# Designing a minibinder against a Lactobacillaceae flavodoxin

The target is a flavodoxin from Lactobacillaceae, one of a family of small, flavin-carrying electron transfer proteins. The site combines a helical face with neighbouring loops, and the binder is a 93-residue minibinder.

Target sequence: MPKNLIIYFSATGITQEAAQQLKQLINADLIQLEPVHGFSDDYESIVAWGKQQLDNQQHPQIKTKLPDLTTYQTVYIGFPTWWQQPPMIIHSLFDEADFKDKTIVPFTTSMSTPLSDSLPYLRKMSKSSGATLAGGFRYTNKNDLKNFLLKNSSY

Starting binder: SRPSPAEVERRVQAAVDRLFPDMPPEELAASKAEIRRMLLPLFRKLAERPDGPAFAQGTDADGEPINLALTRDPDGGYSVMLKHEGYPEAFHV

Modelled complex:
């Protein structure tokens, strides 16, 4: 089986926890997206960073060097849900990476917002990239993650 | 311009409902009330200084911190951003 790739963005560590739990359960390389121009870890800095990008539809520059994707088939993409959609840095990821013919499995973190709110954006980005968008999950705990993997056991 | 009291109440209720989509049992009522208490004054703050954001801090029933921000959207609406139990979450109201 080809090795999986996990790519994620995390502002406060919740999505990082989700990605680390996923890596414990599947054979995957793990990559954290980092912006060139980031934010302080205080609440006001995070708010200003995210709101400015959303209002201006700015795709922030990614600092993280992406690997050659030729050896991966399935790419898990993780992010917190902001304004009922992926953060703008996820758009930047799709701008930069060559996801042609890859299977994208999205996973989100949120207090309440479902993955379905992000799906229109993910469908558009996946279609434009020549990728297939598979079913994904909203991470809340390890058991929900295990149940998703059991239902999708072909990986 | 300054939103009417009825508009403010409608937007506050929308924010509360968004944060607690399955209207909580009794044990969550205190957190809902705290969000409402924090959010109402932010509309007044933003009317005075529209460039925002307007911030508030409070606690839930278990003593965990709640941080809220209210901002204007470019289309004239409003957005709420919440940080609670490590989750930052934001939405239009």
């Amino acid at each position: 089986m080809p090795k999986n790739l996990i790519i994620y963005f995390s502002a406060t560590g919740i999505t990082q926890e989700a990605a680390q739990q996923l890596k414990q359960l599947i054979n995957a390389d793990l990559i954290q997206l980092e912006p060139v121009h980031g934010f302080s870890d205080d609440y006001e800095s995070i708010v200003a960073w995210g709101k400015q990008q959303l209002d201006n539809q700015q795709h922030p520059q990614i600092k993280t060097k992406l690997p050659d994707l030729t050896t991966y088939q399935t790419v898990y993409i993780g992010f917190p849900t902001w304004w009922q959609q992926p953060p703008m840095i996820i758009h930047s990821l799709f701008d930069e990476a060559d996801f042609k013919d890859k299977t994208i499995v999205p996973f989100t973190t949120s207090m309440s917002t479902p993955l379905s709110d992000s799906l229109p954006y993910l469908r558009k980005m996946s279609k434009s990239s020549g990728a297939t968008l598979a079913g994904g999950f909203r991470y809340t705990n390890k058991n929900d993650l295990k149940n998703f993997l059991l239902k999708n056991s072909s990986y | 311009s300054r939103p009417s009291p009825a508009e403010v109440e409608r937007r506050v209720q929308a924010a509360v409902d968004r944060l607690f989509p399955d209207m909580p049992p009794e044990e969550l009522a205190a957190s809902k009330a705290e969000i409402r208490r924090m959010l109402l004054p932010l509309f007044r703050k933003l009317a005075e200084r529209p460039d925002g954001p307007a911030f508030a801090q409070g606690t839930d029933a278990d003593g965990e911190p709640i941080n809220l921000a209210l901002t204007r959207d470019p289309d004239g609406g409003y957005s709420v951003m919440l940080k609670h139990e490590g989750y930052p979450e934001a939405f239009h109201v």

On the target, the helical face runs from Y43 to D55, and the loops carry T12, W82 to Q84, and S110 to T113. All structures and outcomes here are model predictions, untested by experiment. Each design is made from, and compared with, the best so far: the incumbent.

## The M111 loop and the helical face

The first design is E89→H. The binder's glutamate packs on target S110 and M111, and hydrogen-bonds to the M111 backbone and to T113. The predicted verdict is strongly destabilizing for binding. No reliable pose emerges, but a histidine probably cannot reproduce the way a carboxylate accepts hydrogen bonds from this loop.

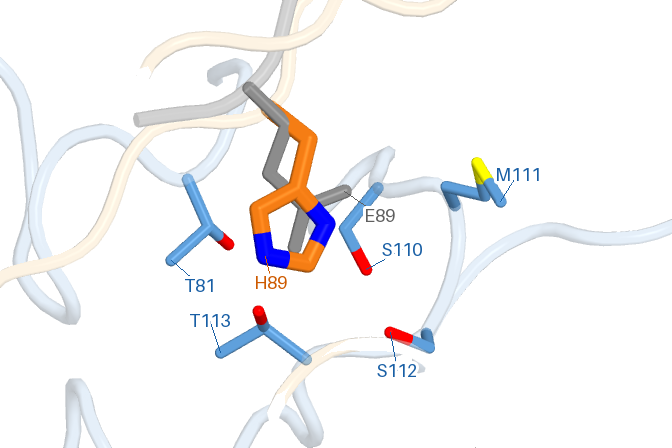
E89→H beside target S110 to T113, with the old side chain gray, the new one orange and target residues blue. Each close-up shows one of several predicted models, with close polar atoms joined by dashes; the description keeps to bonds found in a majority of the models.

Next comes A69→N + M81→L + E89→I. Binder A69 and M81 both rest on target Y43 and V47, while E89 holds the loop. This variant is predicted to bind far less avidly than the incumbent, and its placement is uncertain. Losing the carboxylate could suffice, though the other mutations may contribute.

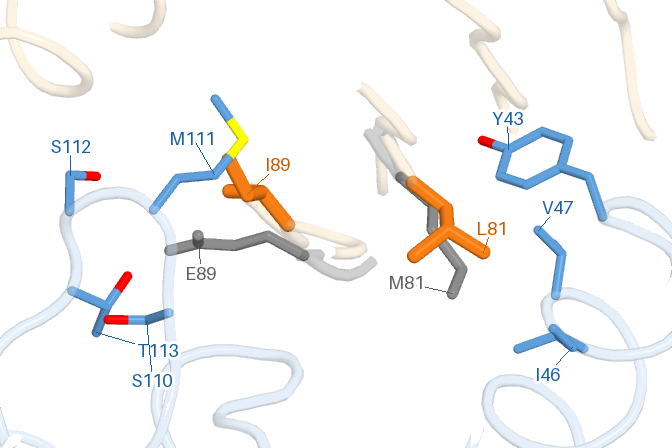
E89→I and M81→L laid onto the earlier design's pose, near target Y43, V47 and M111.

K83→R changes a binder lysine that leans on target Y43. Following this swap, the binder is predicted to hold about as tightly as before. Arginine keeps the packing and adds a hydrogen bond to the target D41 backbone, which may gain little over bonding to water. The incumbent keeps its lysine.

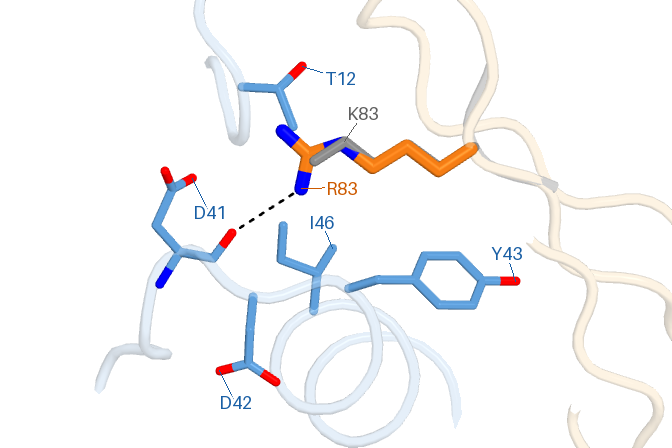
K83→R near target D41 and Y43.

In F55→V + P74→K + F91→M, binder F55 starts against target Y43 and E44, P74 against D55, and F91 just grazing W83 and Q84. With these mutations, the binder is expected to bind less tightly. The pose is too uncertain to read, so lost aromatic surface and a loosened loop are only possible explanations.

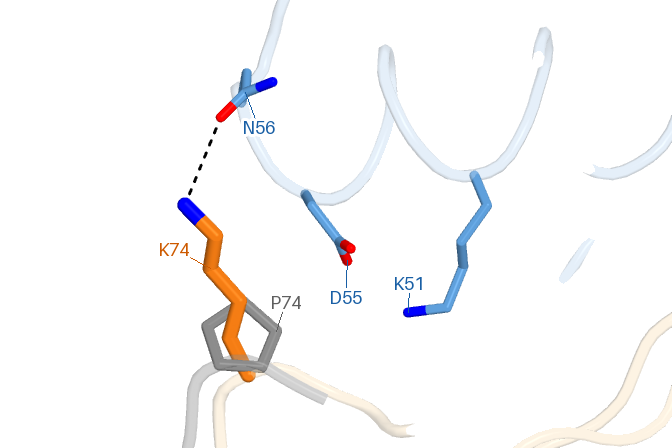
P74→K near target K51, D55 and N56.

A69→Y alters only the binder alanine that sits on target Y43 and V47. The variant is predicted to lose a great deal of affinity. There is no trustworthy complex to inspect, but the helix likely lies too close to admit a ring, which would also fit the earlier result involving asparagine.

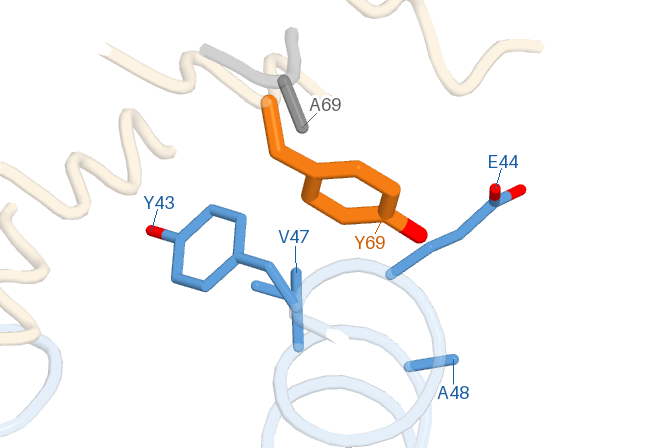
A69→Y beside target Y43, E44, V47 and A48.

M81→W replaces the binder methionine lying on target Y43 and V47. The computed effect is strongly stabilizing for binding. Tryptophan keeps the backbone hydrogen bond to Y43 and packs on target V47, G50 and W83. Glycine has no side chain, so it probably leaves a hollow that the broad indole can cover. Binder P74 and H92 also reach target L54, while the salt bridge from binder D73 to target K51 disappears. This design becomes the incumbent.

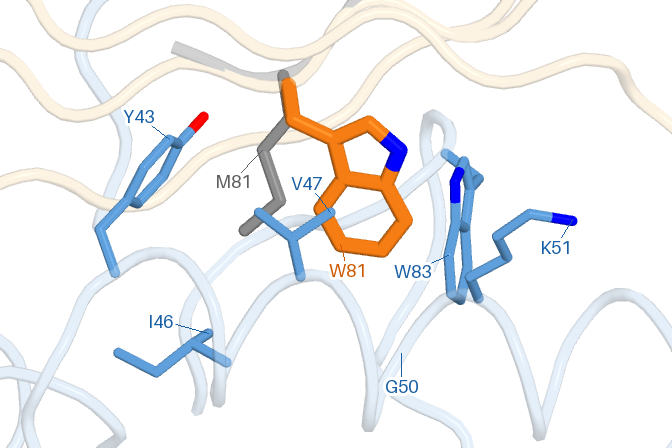
M81→W among target V47, G50, K51 and W83.

## Around I14 and G50

The next design is L19→V + G86→M + Y87→W. Binder L19 brushes target M111, the G86 backbone hydrogen-bonds to T12, and Y87 packs on I14 and T109 to M111. The variant is expected to bind much less avidly, with no dependable pose. The binder's turn may need glycine's flexibility, or tryptophan may fit poorly; the design cannot separate these effects.

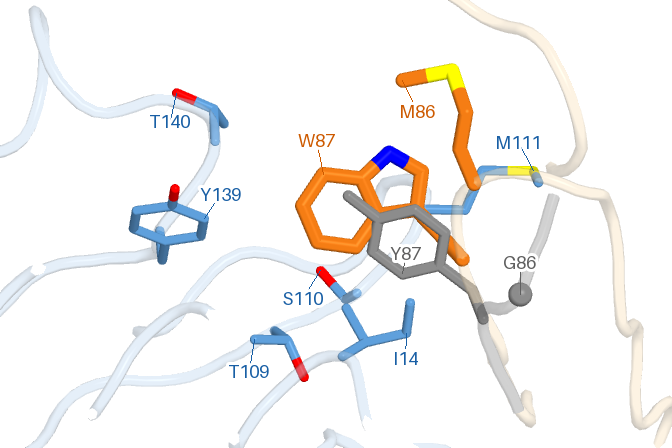
Y87→W and G86→M, with target I14 and T109 to M111.

D51→E + W81→L changes a binder aspartate that hardly meets target K51, along with the tryptophan over V47, G50 and W83. Following these mutations, the modelled binding is far weaker, and the binder has no settled placement. Leucine is probably too short to span that surface, although the glutamate's share is unknown.

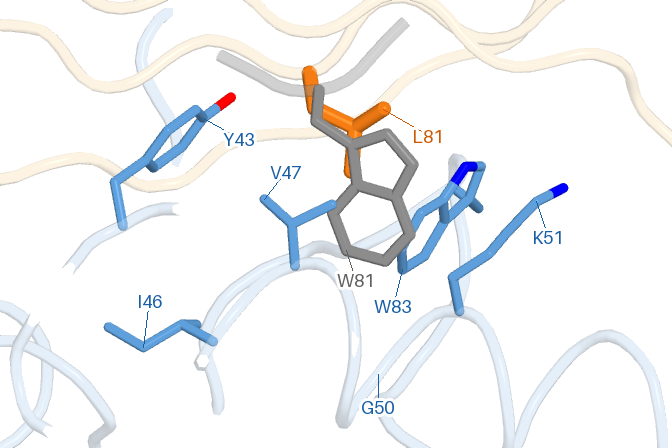
W81→L facing target V47, G50 and W83.

F55→Y + Y87→E + E89→R reaches across the site. Binder F55 covers target Y43, E44 and V47, Y87 lies between I14 and M111, and E89 bonds to M111 and T113. With this set, the binder is expected to bind far less tightly. Y55 keeps the same neighbours, and E87 hydrogen-bonds into the target's S10 to T15 segment, where flavodoxins typically hold a phosphate. However, R89 bonds only to target S112, and binder L82 and H84 leave M111. The new bonds apparently cannot repay the weakened hold on that loop.

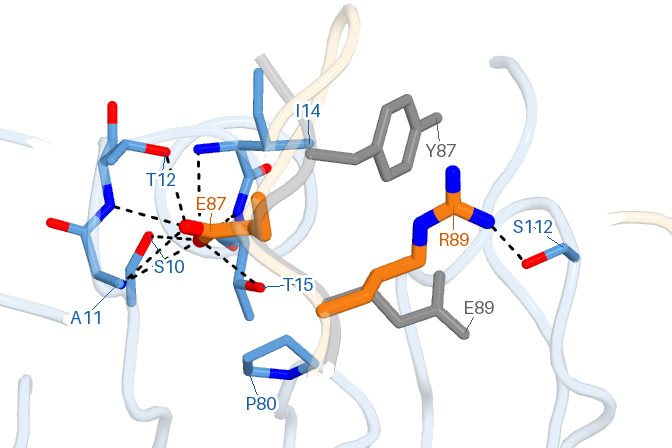
Y87→E and E89→R, with target S10, T12, I14, T15 and S112.

## The rim and the W83 surface

In F20→V + N67→D, binder F20 has no steady target contact, while N67 packs on target Y43 and makes a backbone hydrogen bond with it. The variant is predicted to gain affinity. D67 keeps only the packing, and V20 skims target M111 and S112. Elsewhere, binder E89 gains hydrogen bonds to target S112, and binder D22 pairs with target R138. A small repositioning may explain the gain, but neither mutation can claim it alone. Both are carried forward.

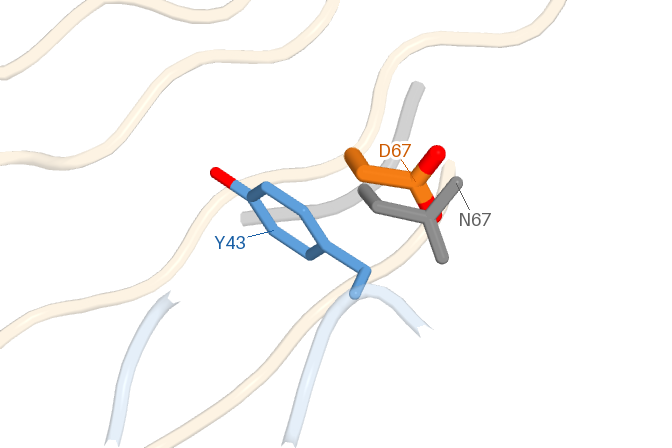
N67→D beside target Y43.

W81→F alters the binder ring that now touches target V47, G50, K51 and W83. The prediction is that this destabilizes binding. Phenylalanine retains the other packing partners but misses G50, supporting the idea that the indole's extra reach matters.

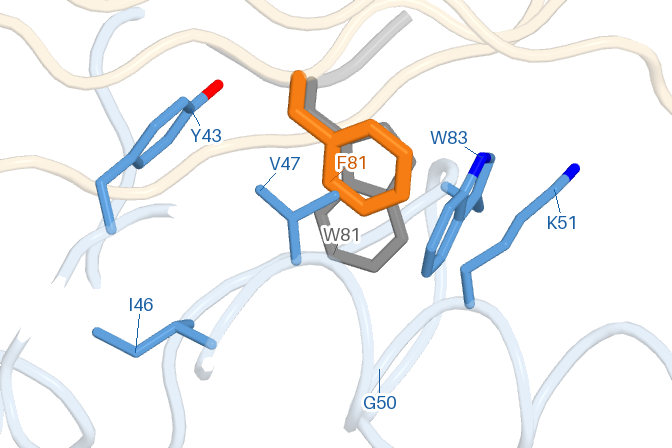
W81→F with target V47, G50, K51 and W83.

R72→T + H84→Y changes a binder arginine at the fringe of target K51 and D55, and a histidine on target M111. This variant is predicted to bind less avidly than the incumbent. Both new residues keep the same neighbours, so the direct contacts explain little. Binder E89 loses its bonds to target S112 and binder F55 leaves target Y43, hinting at a subtle shift.

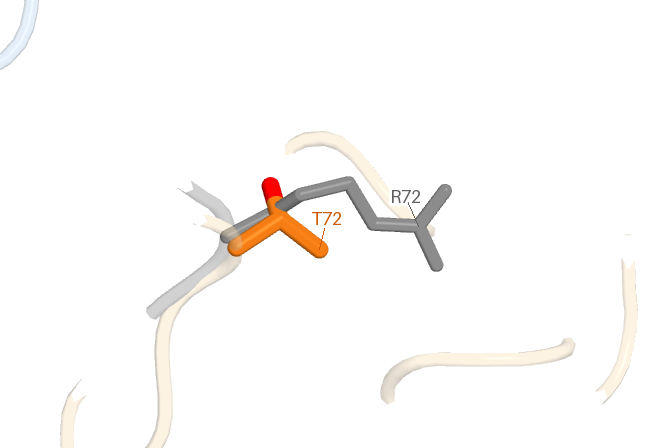
R72→T, with no target residue close enough to be drawn.

Then comes Q13→M + P88→L + H92→F. Binder Q13 makes no lasting target contact, P88 touches target T12, and H92 packs on L54 and W83, with a backbone hydrogen bond to Q84. Following these mutations, the binder is predicted to bind more tightly. L88 reaches target T12, Y43 and I46 and forms a backbone hydrogen bond with W82. F92 stays on L54 and W83, and M13 remains off the interface. Better nonpolar packing plausibly outweighs the lost salt bridges to target D117 and R138, though no mutation is isolated. All three enter the incumbent.

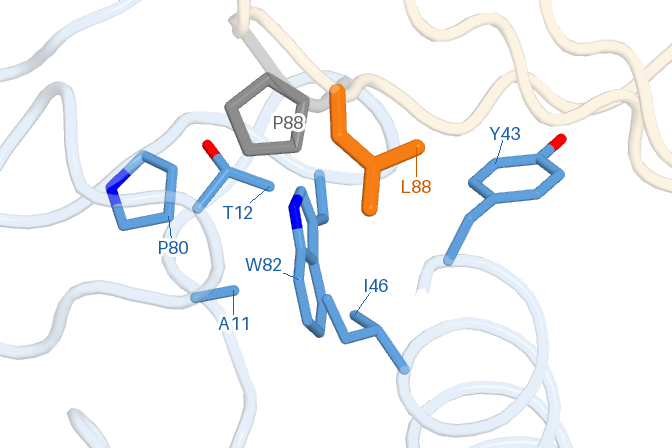
P88→L among target T12, Y43, I46 and W82.

F92→I changes the binder ring resting on target L54 and W83. With isoleucine, the binder is expected to hold less tightly. I92 touches only W83, and binder P74 also loses target L54. Histidine and phenylalanine both span the pair, so a ring's reach seems to matter beyond simple hydrophobicity.

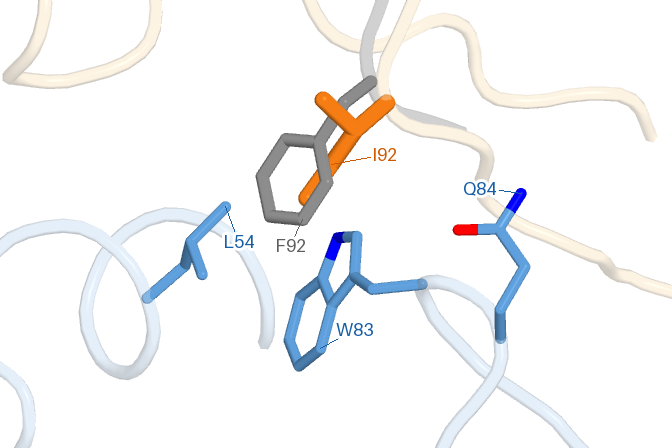
F92→I near target L54, W83 and Q84.

In P53→K + A90→S, binder P53 starts on target V47 and K51, while A90 packs on target W83 and pairs with its backbone. The variant is predicted to lose much of its affinity. S90 keeps those contacts and adds a hydrogen bond, but K53 only grazes target A48 and K51. Lost packing, like charges and a buried hydroxyl could each contribute.

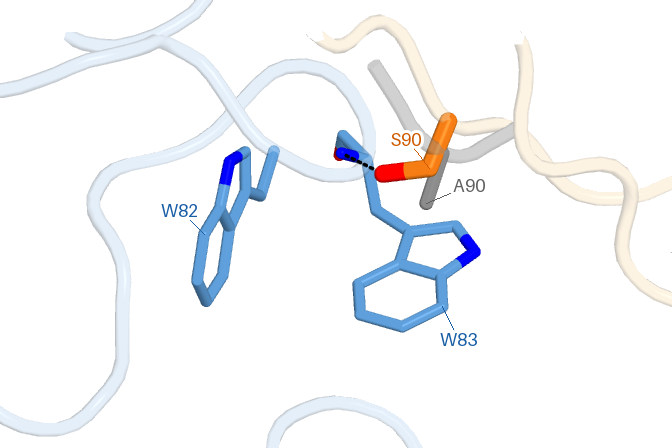
A90→S beside target W82 and W83.

P74→Y + Y87→W replaces the binder proline on target L54 and D55 and the tyrosine on I14, S110 and M111. The computed verdict is destabilizing for binding. Y74 barely reaches D55 and leaves L54. W87 adds a contact with target T109, but binder L88 loses its backbone bond to target W82. Either lost helix packing or a displaced strand could be responsible.

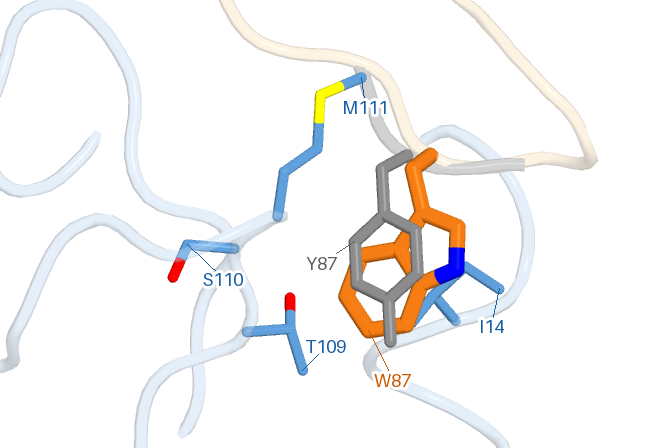
Y87→W with target I14, T109, S110 and M111.

## The whole interface

The best design overall carries Q13→M + F20→V + N67→D + M81→W + P88→L + H92→F. It is predicted to bind far better than the starting binder, with a confidently modelled interface.

Final binder: SRPSPAEVERRVMAAVDRLVPDMPPEELAASKAEIRRMLLPLFRKLAERPDGPAFAQGTDADGEPIDLALTRDPDGGYSVWLKHEGYLEAFFV

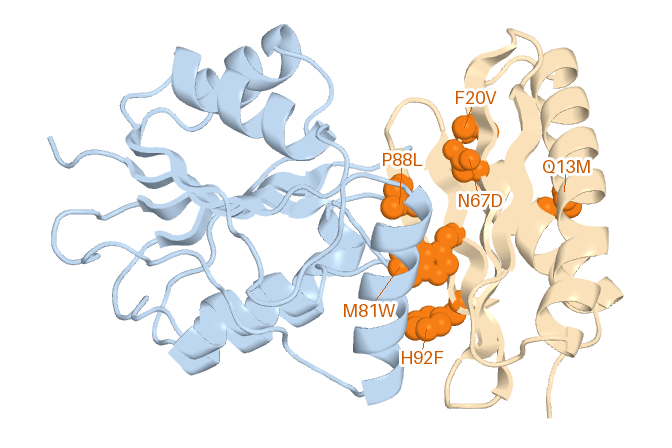
The final complex, with the target pale blue, the binder pale orange and side chains that differ from the start as orange spheres.

The predictions favor close nonpolar coverage of the target's helical face and W83. The clearest preference is tryptophan at binder position 81, reaching over target V47 and G50. They also favor a ring at binder 92, spanning target L54 and W83, and a small alanine at binder 69, against target Y43 and V47. On the polar side, they favor glutamate at binder 89, hydrogen-bonded to the target's M111 to T113 loop.

Evidence from combined mutations is less direct. It supports leucine at binder 88 near target Y43 and I46, and keeping binder P53, F55, P74, G86, Y87 and A90. The changes to avoid are bulk at binder 69, smaller side chains at 81, an aliphatic swap at 92 and loss of the carboxylate at 89. Extra hydrogen bonds or salt bridges alone are a poor guide to predicted affinity at this site.